Side-chain replacements in an antibody Fv modelled against a DUF211 protein

The Fv covered an acidic surface of a DUF211 domain-containing protein from Thermoproteaceae, formed by strands, adjoining loops and the end of a helix. All structures and outcomes here came from computation, and no affinity was measured.

Target sequence: MVGLRRVVLDVDVPSSISTVELADKLGRVSGVKAVNITVTDTDVEVLGLVIVIEGDNIDYNGVKGVIEDLGGAIRSVDQVIVGEYILEINPQLLKEK

Starting Fv: VH: EVQLQQSGVELVRAGSSVKMSCKASGYTDTDYAMNWVKQRPGQGLEWIGYNIIDNGDATYNEKFKGKTTLTVDKSSNTAYMQLRSLTSEDSAVYFCARLPNAKRPRRFDYWGQGTTLTVSS VL: DIQMTQIPSSLSASLGDRVSISCRASQDVNNYLNWYQQKPDGTIKLLIYFAKNLRSGVPSRFSGSGSGTDYSLTISNLEQEDIATYFCQQYSSLPLTFGGGTKLEIK

A model of the two together, with the target as the first chain:
């Protein structure tokens, strides 16, 4: 079986949400080994986040559930890596926007 | 504490044009889009389009492209909507509504009080 | 275009009641679903964003729920000031679209 190794999400959450709590809850999802949450934009009521999750056979629906249960919404899935290892591509290909 | 102040009631003849305004106050940030919404009497809400305040770029609902022109005066934080070739179908209340963070639309956080347009034959 | 179907179109209830308003989208809107209140004088304000988050200053008797294509607004312990028309709105894709509205009356 081929499993999810990394997912990169563009997410909006209420600004009242603790990003530390969100990271902790995401880290408890099946298959998740590491979580990085970076705040990329703000307004008075909303934080825009980039969330990078790495692991082994990550339960994506569990990840989505944690985000939505805390009042968040996933704007887009910006990267998906599946397989036995993380296949990185040439960073130059990603720099074009 | 943002306030959106719209221009006053309009009574106009069929076939003419009208231009209404929406002035934002209570902050200095111009990173938002001003949206326009139509409501005919006793009816629901219909999205017309928006301007990005920083650069004036307009995006239209296809249904309104031939009917409307949306413009901005960034220095006064004022958005304008012009309606042309007016008919009785254009009689409605028109609201402006703000989308903060124009690059990441999320919700209309503030609404103007509405401008009532009545088109007479 | 994403069609938003709102049920019921009108609703009559008593003070203290609990009511729910349904909003269905023709496709998944990924919790990019807002609720607005229009008072009888015509003024409109945001109640709920991202399907379930109350705007600051909105009474806790308002709540939002749902996901995917099916969403609802619940008002518990109805008060006189809740007389209004309620609209759902999606912003998952352009054109932005609204439900047809639910006019709430209190008897």
């Amino acid at each position: 079986m081929v499993g999810l190794r990394r997912v990169v999400l563009d997410v909006d959450v209420p600004s009242s949400i603790s990003t530390v709590e969100l990271a902790d809850k995401l880290g408890r999802v099946s298959g998740v080994k590491a979580v990085n949450i970076t705040v990329t934009d703000t307004d008075v009521e909303v934080l825009g986040l980039v969330i990078v999750i790495e692991g082994d056979n990550i339960d994506y629906n569990g990840v989505k559930g944690v985000i939505e249960d805390l009042g968040g919404a996933i704007r887009s899935v910006d990267q998906v890596i599946v397989g036995e290892y993380i296949l990185e591509i040439n960073p130059q290909l990603l720099k074009e926007k | 504490e943002v306030q959106l102040q719209q221009s006053g009631v309009e009574l106009v003849r069929a076939g003419s044009s009208v231009k209404m305004s929406c002035k934002a106050s209570g902050y200095t940030d111009t990173d938002y889009a001003m949206n326009w919404v139509k409501q005919r009497p006793g009816q629901g809400l219909e999205w017309i389009g928006y301007n990005i305040i920083d650069n004036g770029d307009a995006t239209y609902n296809e249904k309104f492209k031939g009917k409307t022109t949306l413009t901005v005066d960034k220095s006064s934080n004022t958005a304008y909507m012009q309606l042309r070739s007016l008919t009785s179908e254009d009689s409605a209340v028109y609201f402006c509504a703000r989308l903060p963070n124009a690059k990441r639309p999320r919700r209309f956080d503030y609404w103007g009080q509405g401008t009532t347009l009545t088109v007479s034959s | 275009d994403i069609q938003m179907t709102q049920i019921p179109s009108s609703l009559s209830a008593s003070l203290g009641d609990r009511v729910s308003i349904s909003c269905r989208a023709s496709q998944d809107v990924n919790n990019y679903l807002n609720w607005y209140q229009q008072k009888p004088d015509g003024t409109i304000k945001l109640l709920i964003y991202f399907a379930k988050n109350l705007r600051s200053g909105v009474p806790s008797r308002f709540s939002g729920s749902g996901s995917g294509t099916d969403y609802s607004l619940t008002i518990s312990n109805l008060e006189q000031e809740d007389i209004a028309t309620y609209f759902c709105q999606q912003y998952s894709s352009l054109p932005l679209t609204f439900g047809g509205g639910t006019k709430l009356e209190i008897k």

Numbering is sequential along each chain. Initially, heavy-chain CDR-H3 faced target Asp10, Asp12, Asp41, Asp43 and Glu45, while light-chain CDR-L1 and CDR-L2 reached Asp12 to Pro14, Glu45, Val46 and the stretch from Glu68 to Arg75. Each candidate was compared with the parent, the best design up to that point.

1. Light-chain N53Y greatly reduced predicted binding. Asn53 had lain against target Pro14 and Gly71, hydrogen bonding to the Gly71 backbone. The candidate had no reliable pose, but a bulky ring may fit poorly so close to the target's main chain.

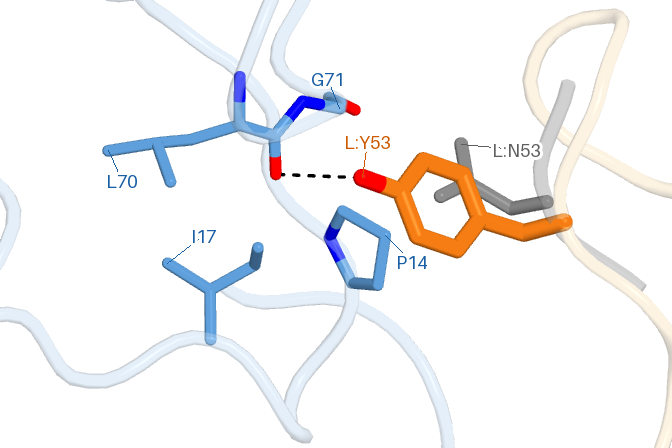
Light-chain N53Y near target Pro14 and Gly71, with the old side chain in gray, the new one in orange and target residues in blue. These views use one predicted model apiece and draw its polar contacts as dashes; the text follows the consensus of the predictions, so the two can differ.

2. Heavy-chain N101T with light-chain K52G gave a far poorer predicted binder. Asn101 had hydrogen bonded to target Asp41, and Lys52 to the Glu68 backbone while resting on Gly71. Glycine cannot supply such side-chain contacts, although without a dependable pose neither replacement could be singled out.

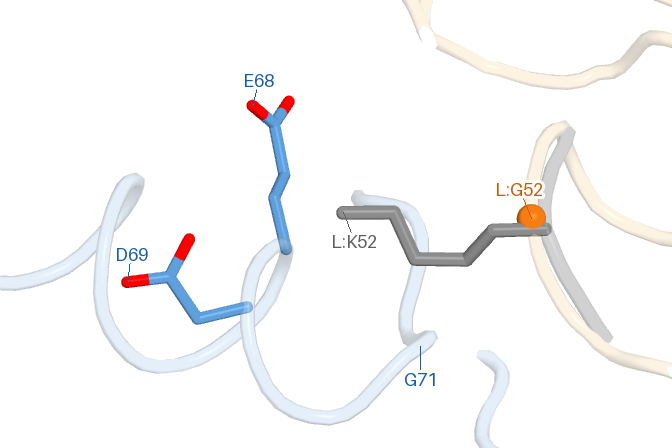
Light-chain K52G, overlaid on the parent's pose, near target Glu68, Asp69 and Gly71.

3. With light-chain N31H and K52P, predicted affinity was much lower. Position 31 stayed marginal, whereas proline, which has no hydrogen-bond donor, lost the Lys52 contacts with target Glu68 and Gly71. Heavy-chain Pro105 also lost its backbone bond to target Arg75, and new light-chain contacts around target Gly72 to Ile74 evidently did not compensate.

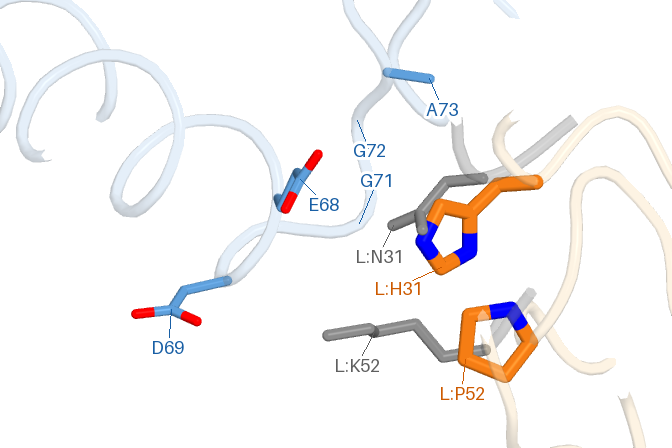
Light-chain N31H and K52P beside target Glu68, Gly71 and Ala73.

4. Heavy-chain N101S with light-chain N31R and K52R was predicted to be damaging. Ser101 still bonded to target Asp41, Arg31 packed against Glu68, and Arg52 bonded to the Glu68 and Asp69 backbone. However, heavy-chain Arg104 lost its packing and salt bridge with target Asp41, a possible cost.

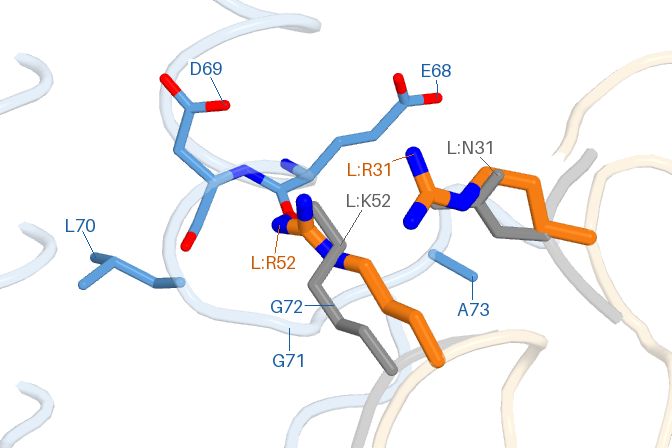
Light-chain K52R and N31R beside target Glu68 to Ala73.

5. Light-chain F50M improved predicted binding and was carried forward. Methionine kept the phenylalanine's contacts with target Asp12, Val13 and Val46 and added Pro14, although heavy-chain Arg106 no longer packed on Asp12. A flexible hydrophobic side chain may have followed this largely nonpolar patch more closely.

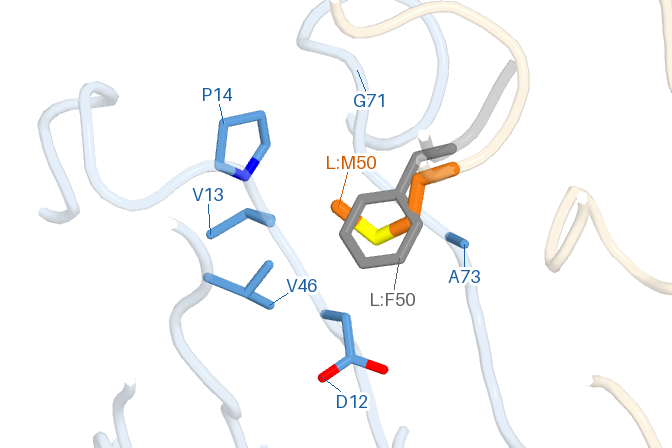
Light-chain F50M among target Asp12, Val13, Pro14 and Val46.

6. Predicted affinity was far lower for heavy-chain R104Y and R106V with light-chain Y49N, and no pose could be trusted. The arginines had together formed salt bridges with target Asp10, Asp12, Asp41 and Asp43, while Tyr49 had covered Glu45 and Val46. Removing both charge and aromatic packing was probably too costly.

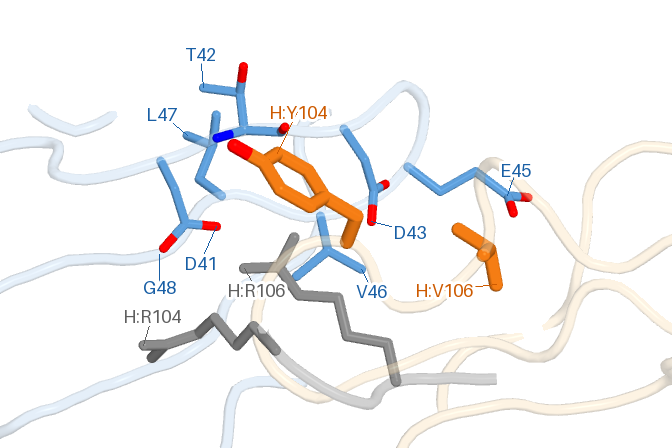
Heavy-chain R104Y and R106V, overlaid on the parent's pose, near target Asp41, Asp43 and Val46.

7. Heavy-chain R106W with light-chain M50S and R55N was predicted to be severely damaging. The replacements removed the charges paired with target Asp12, Asp41, Asp43 and Glu45, and left a small polar residue where Met50 had met the nonpolar patch. The pose was too uncertain to apportion the loss.

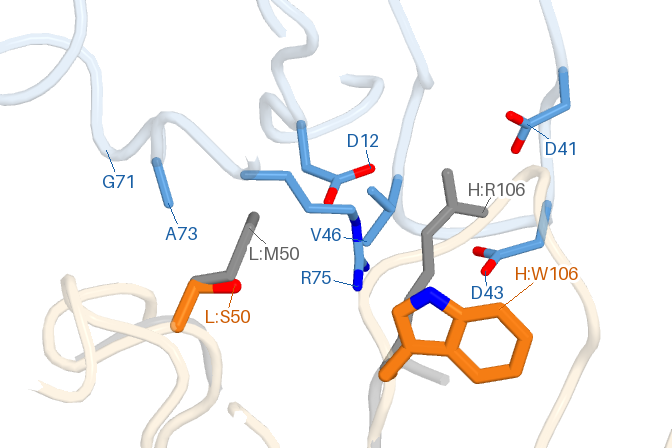
Heavy-chain R106W and light-chain M50S, overlaid on the parent's pose, near target Asp12, Asp43 and Val46.

8. Heavy-chain R107Y with light-chain R55H and Y91V gave a better predicted binder, which became the parent. Salt bridges gave way to hydrogen bonds, from Tyr107 to target Asp43 and from His55 to Glu45, and light-chain Tyr49 gained a bond to Glu45. Neutral polar partners thus appeared adequate at this acidic edge. Position 91 had no stable target contact before or after, and no single replacement could be credited.

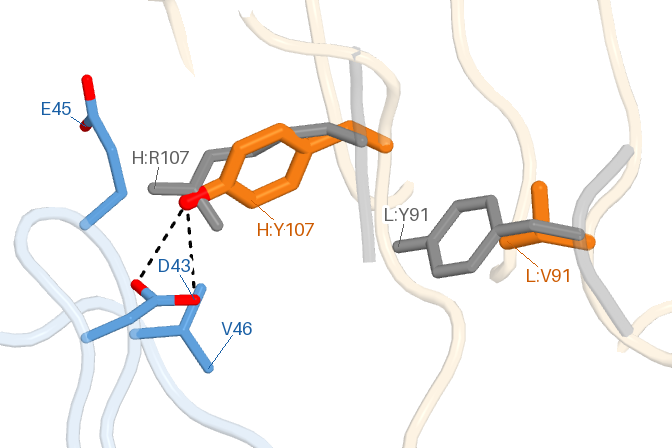
Heavy-chain R107Y and light-chain Y91V with target Asp43, Glu45 and Val46.

9. The light-chain reversion M50F left predicted binding essentially unchanged, and Met50 was kept. Phenylalanine packed on target Asp12 and Val46 but gave up Val13 and Pro14. Methionine's earlier advantage therefore seemed to depend on the surrounding residues.

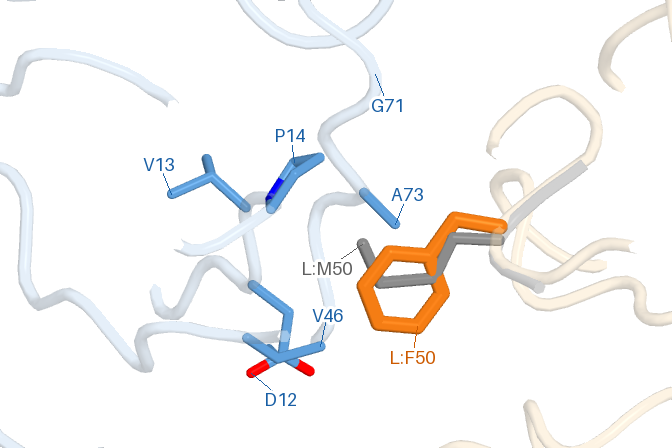
Light-chain M50F among target Asp12, Val13, Pro14 and Val46.

10. Light-chain N31R and K52R were predicted to be tolerated, and the parent stood. Arg31 packed on target Glu68 as asparagine had, while Arg52 kept the Asp69 backbone bond and Gly71 contact but not the Glu68 bond. The loss in candidate 4 may therefore have reflected heavy-chain N101S or the different parent.

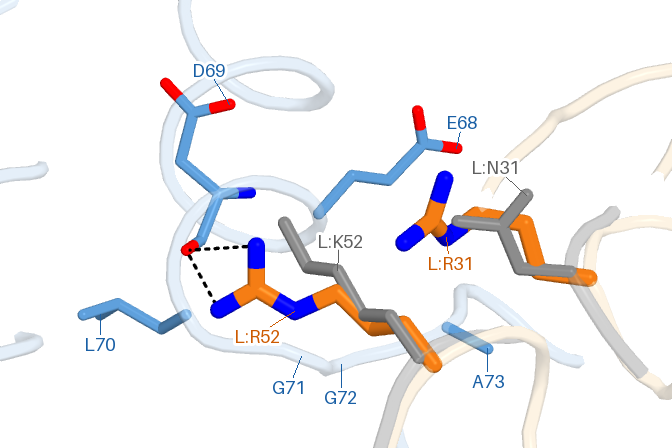
Light-chain K52R and N31R beside target Glu68, Asp69 and Gly71.

11. Heavy-chain R106F with light-chain N31Y and Y32H sharply reduced predicted binding. Phe106 lost the arginine's salt bridges and held no lasting contact. His32 only grazed target Ala73, whereas tyrosine had bonded to Asp12 and packed on Asp12, Ala73 and Arg75. These losses apparently outweighed a new bond from Tyr31 to target Glu68.

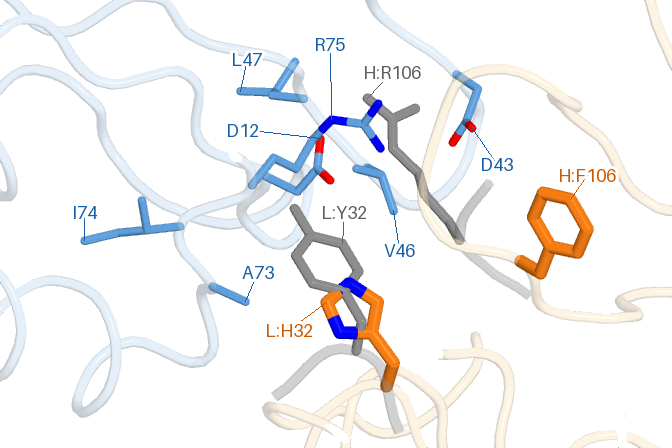
Heavy-chain R106F and light-chain Y32H near target Asp12, Ala73 and Arg75.

12. Heavy-chain Y107R with light-chain S92Y was predicted to be advantageous, and both were carried forward. Arg107 restored salt bridges with target Asp43 and Glu45, while Tyr92 just brushed Arg75, where serine had made no steady contact. Heavy-chain Arg104 regained its salt bridge to target Asp41, and light-chain Asn30 and Tyr32 bonded to the target backbone at Ile74 and Arg75, respectively.

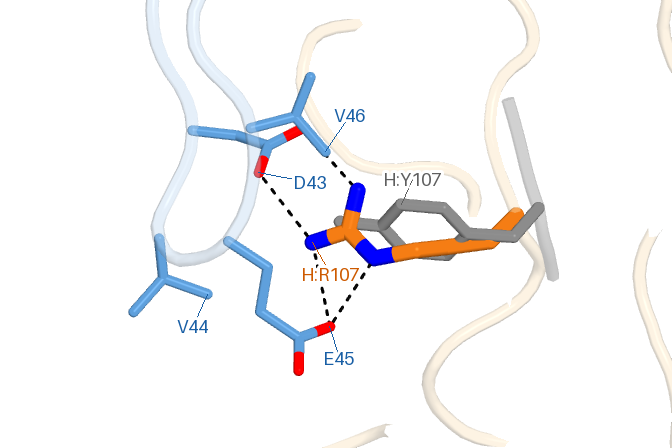
Heavy-chain Y107R beside target Asp43, Glu45 and Val46.

13. Predicted affinity was about the same after heavy-chain R106T with light-chain M50F and H55R, and the parent was retained. Thr106 lost the salt bridges to target Asp12, Asp41 and Asp43, Phe50 lost Pro14, and Arg55 formed a salt bridge with Glu45. Arg106 was thus dispensable here, perhaps because the charge at 55 compensated or because threonine fitted better than the hydrophobic residues tried earlier.

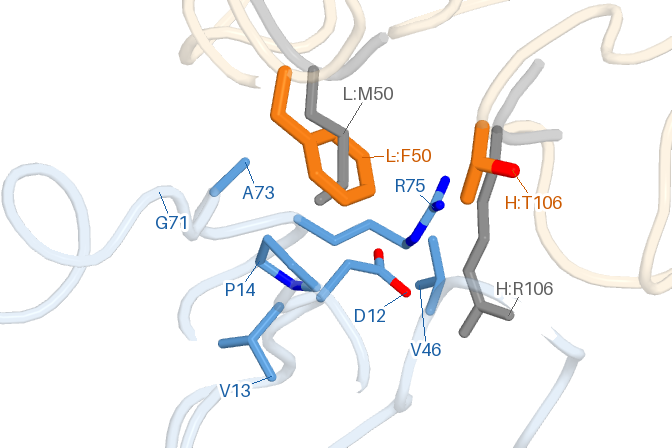
Light-chain M50F and heavy-chain R106T near target Asp12, Pro14, Val46 and Arg75.

14. Light-chain Y32R alone produced a far poorer predicted binder. Arginine made a salt bridge with target Asp12 and bonded to the Ala73 and Ile74 backbone, but lost the tyrosine's packing on Asp12 and bond to the Arg75 backbone. It also placed positive charge beside target Arg75. The site appeared to prefer a neutral ring long enough to bond to Asp12.

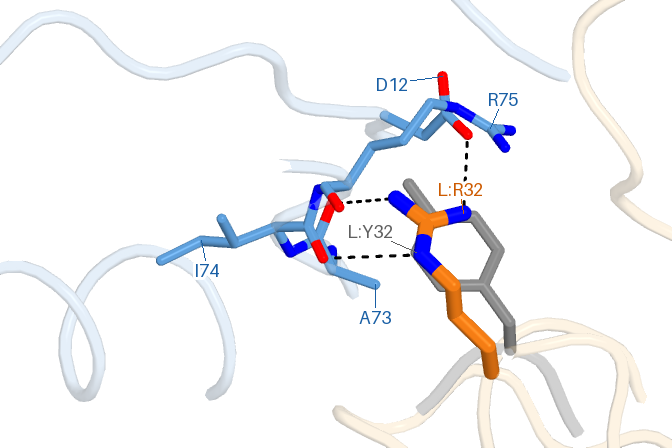
Light-chain Y32R among target Asp12, Ala73, Ile74 and Arg75.

15. Heavy-chain R104I with light-chain K52Y greatly lowered predicted affinity. Ile104 packed on target Arg75 but could not replace the salt bridges to Asp10, Asp12 and Asp41. Tyr52 lost the bond to the target Glu68 backbone and made only glancing contact. Either loss could have contributed.

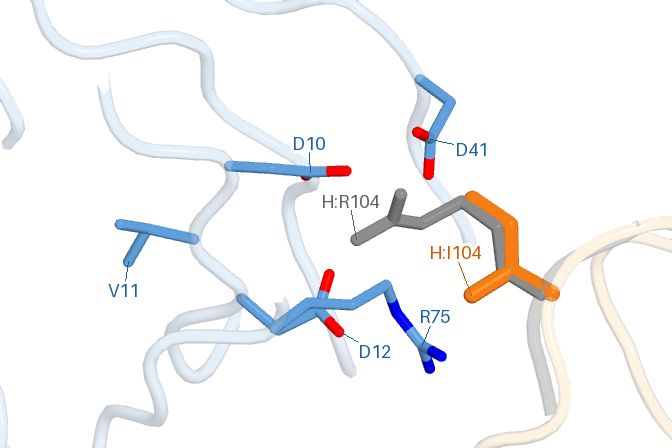
Heavy-chain R104I near target Asp10, Asp12, Asp41 and Arg75.

16. Heavy-chain P100K with light-chain N30R and S56K was predicted to be tolerated but was not adopted. Lys100 scarcely reached target Asp43, on which proline had packed, and Arg30 bonded to the backbone of Arg75 instead of Ile74. Position 56 still bound target Glu45 through its own backbone. None of the added charges formed a salt bridge.

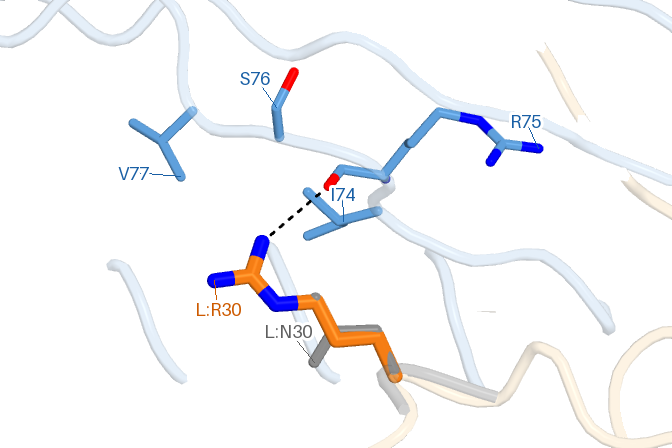
Light-chain N30R beside target Ile74, Arg75 and Ser76.

17. Predicted binding was effectively unchanged by light-chain Y92N, so Tyr92 remained. The faint contact with target Arg75 disappeared, as did the bonds from light-chain Asn30 and Tyr32 to the target backbone. This suggested that the gain in candidate 12 owed more to heavy-chain Arg107.

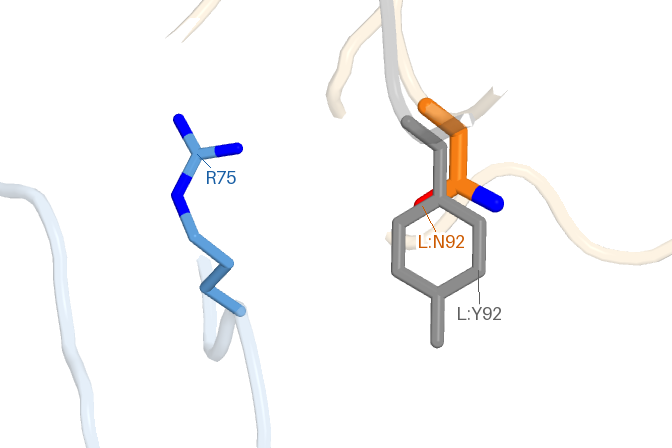
Light-chain Y92N near target Arg75.

18. Heavy-chain R104L with light-chain Y32R and Y49V was predicted to be strongly damaging and yielded no credible pose. Leucine removed the charge facing the target aspartates, and valine shortened the side chain covering target Glu45 and Val46. Since Y32R alone had caused a large loss, their added cost was unclear.

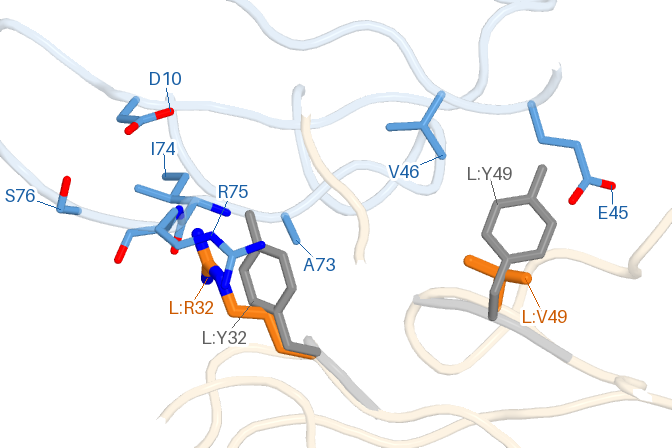
Light-chain Y32R and Y49V, overlaid on the parent's pose, near target Glu45, Val46 and Arg75.

Candidate 12 was the best design overall, with a confidently modelled interface and much higher predicted affinity than the starting Fv. It carried light-chain F50M, R55H, Y91V and S92Y, and its heavy chain had returned to the original sequence.

Final Fv: VH: EVQLQQSGVELVRAGSSVKMSCKASGYTDTDYAMNWVKQRPGQGLEWIGYNIIDNGDATYNEKFKGKTTLTVDKSSNTAYMQLRSLTSEDSAVYFCARLPNAKRPRRFDYWGQGTTLTVSS VL: DIQMTQIPSSLSASLGDRVSISCRASQDVNNYLNWYQQKPDGTIKLLIYMAKNLHSGVPSRFSGSGSGTDYSLTISNLEQEDIATYFCQQVYSLPLTFGGGTKLEIK

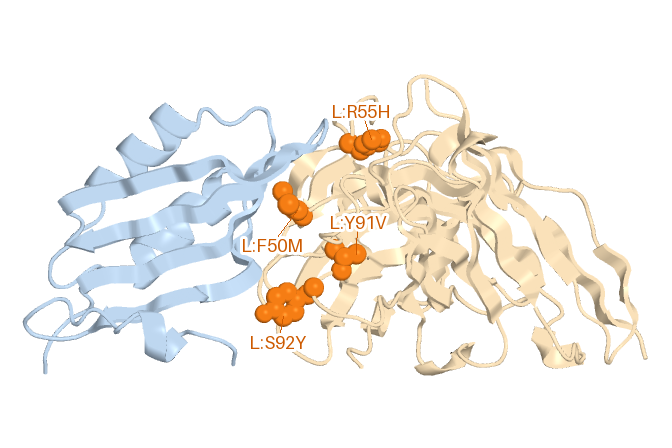
The final complex, with the target in pale blue, the Fv in pale orange and side chains differing from the start as orange spheres.

The predictions favored positive charge against the target's acidic cluster, with heavy-chain Arg104 facing Asp10, Asp12 and Asp41, and Arg107 facing Asp43 and Glu45. Heavy-chain Arg106 added to this network, although threonine was tolerated in one combination. On the light chain, they favored Tyr32 between target Asp12 and Arg75, Tyr49 over Glu45 and Val46, methionine or phenylalanine at 50 on the nonpolar patch, and histidine or arginine at 55 beside Glu45. The target backbone from Glu68 to Gly71 was best served by lysine or arginine at light-chain 52 and a compact asparagine at 53.

The clearest replacements to avoid, each tested alone, were light-chain Y32R and N53Y. Hydrophobic or aromatic residues at heavy-chain 104 or 106, smaller residues at light-chain 49, and glycine, proline or tyrosine at light-chain 52 also accompanied large predicted losses, though always in combination. Extra positive charge that found no acidic partner brought no predicted benefit.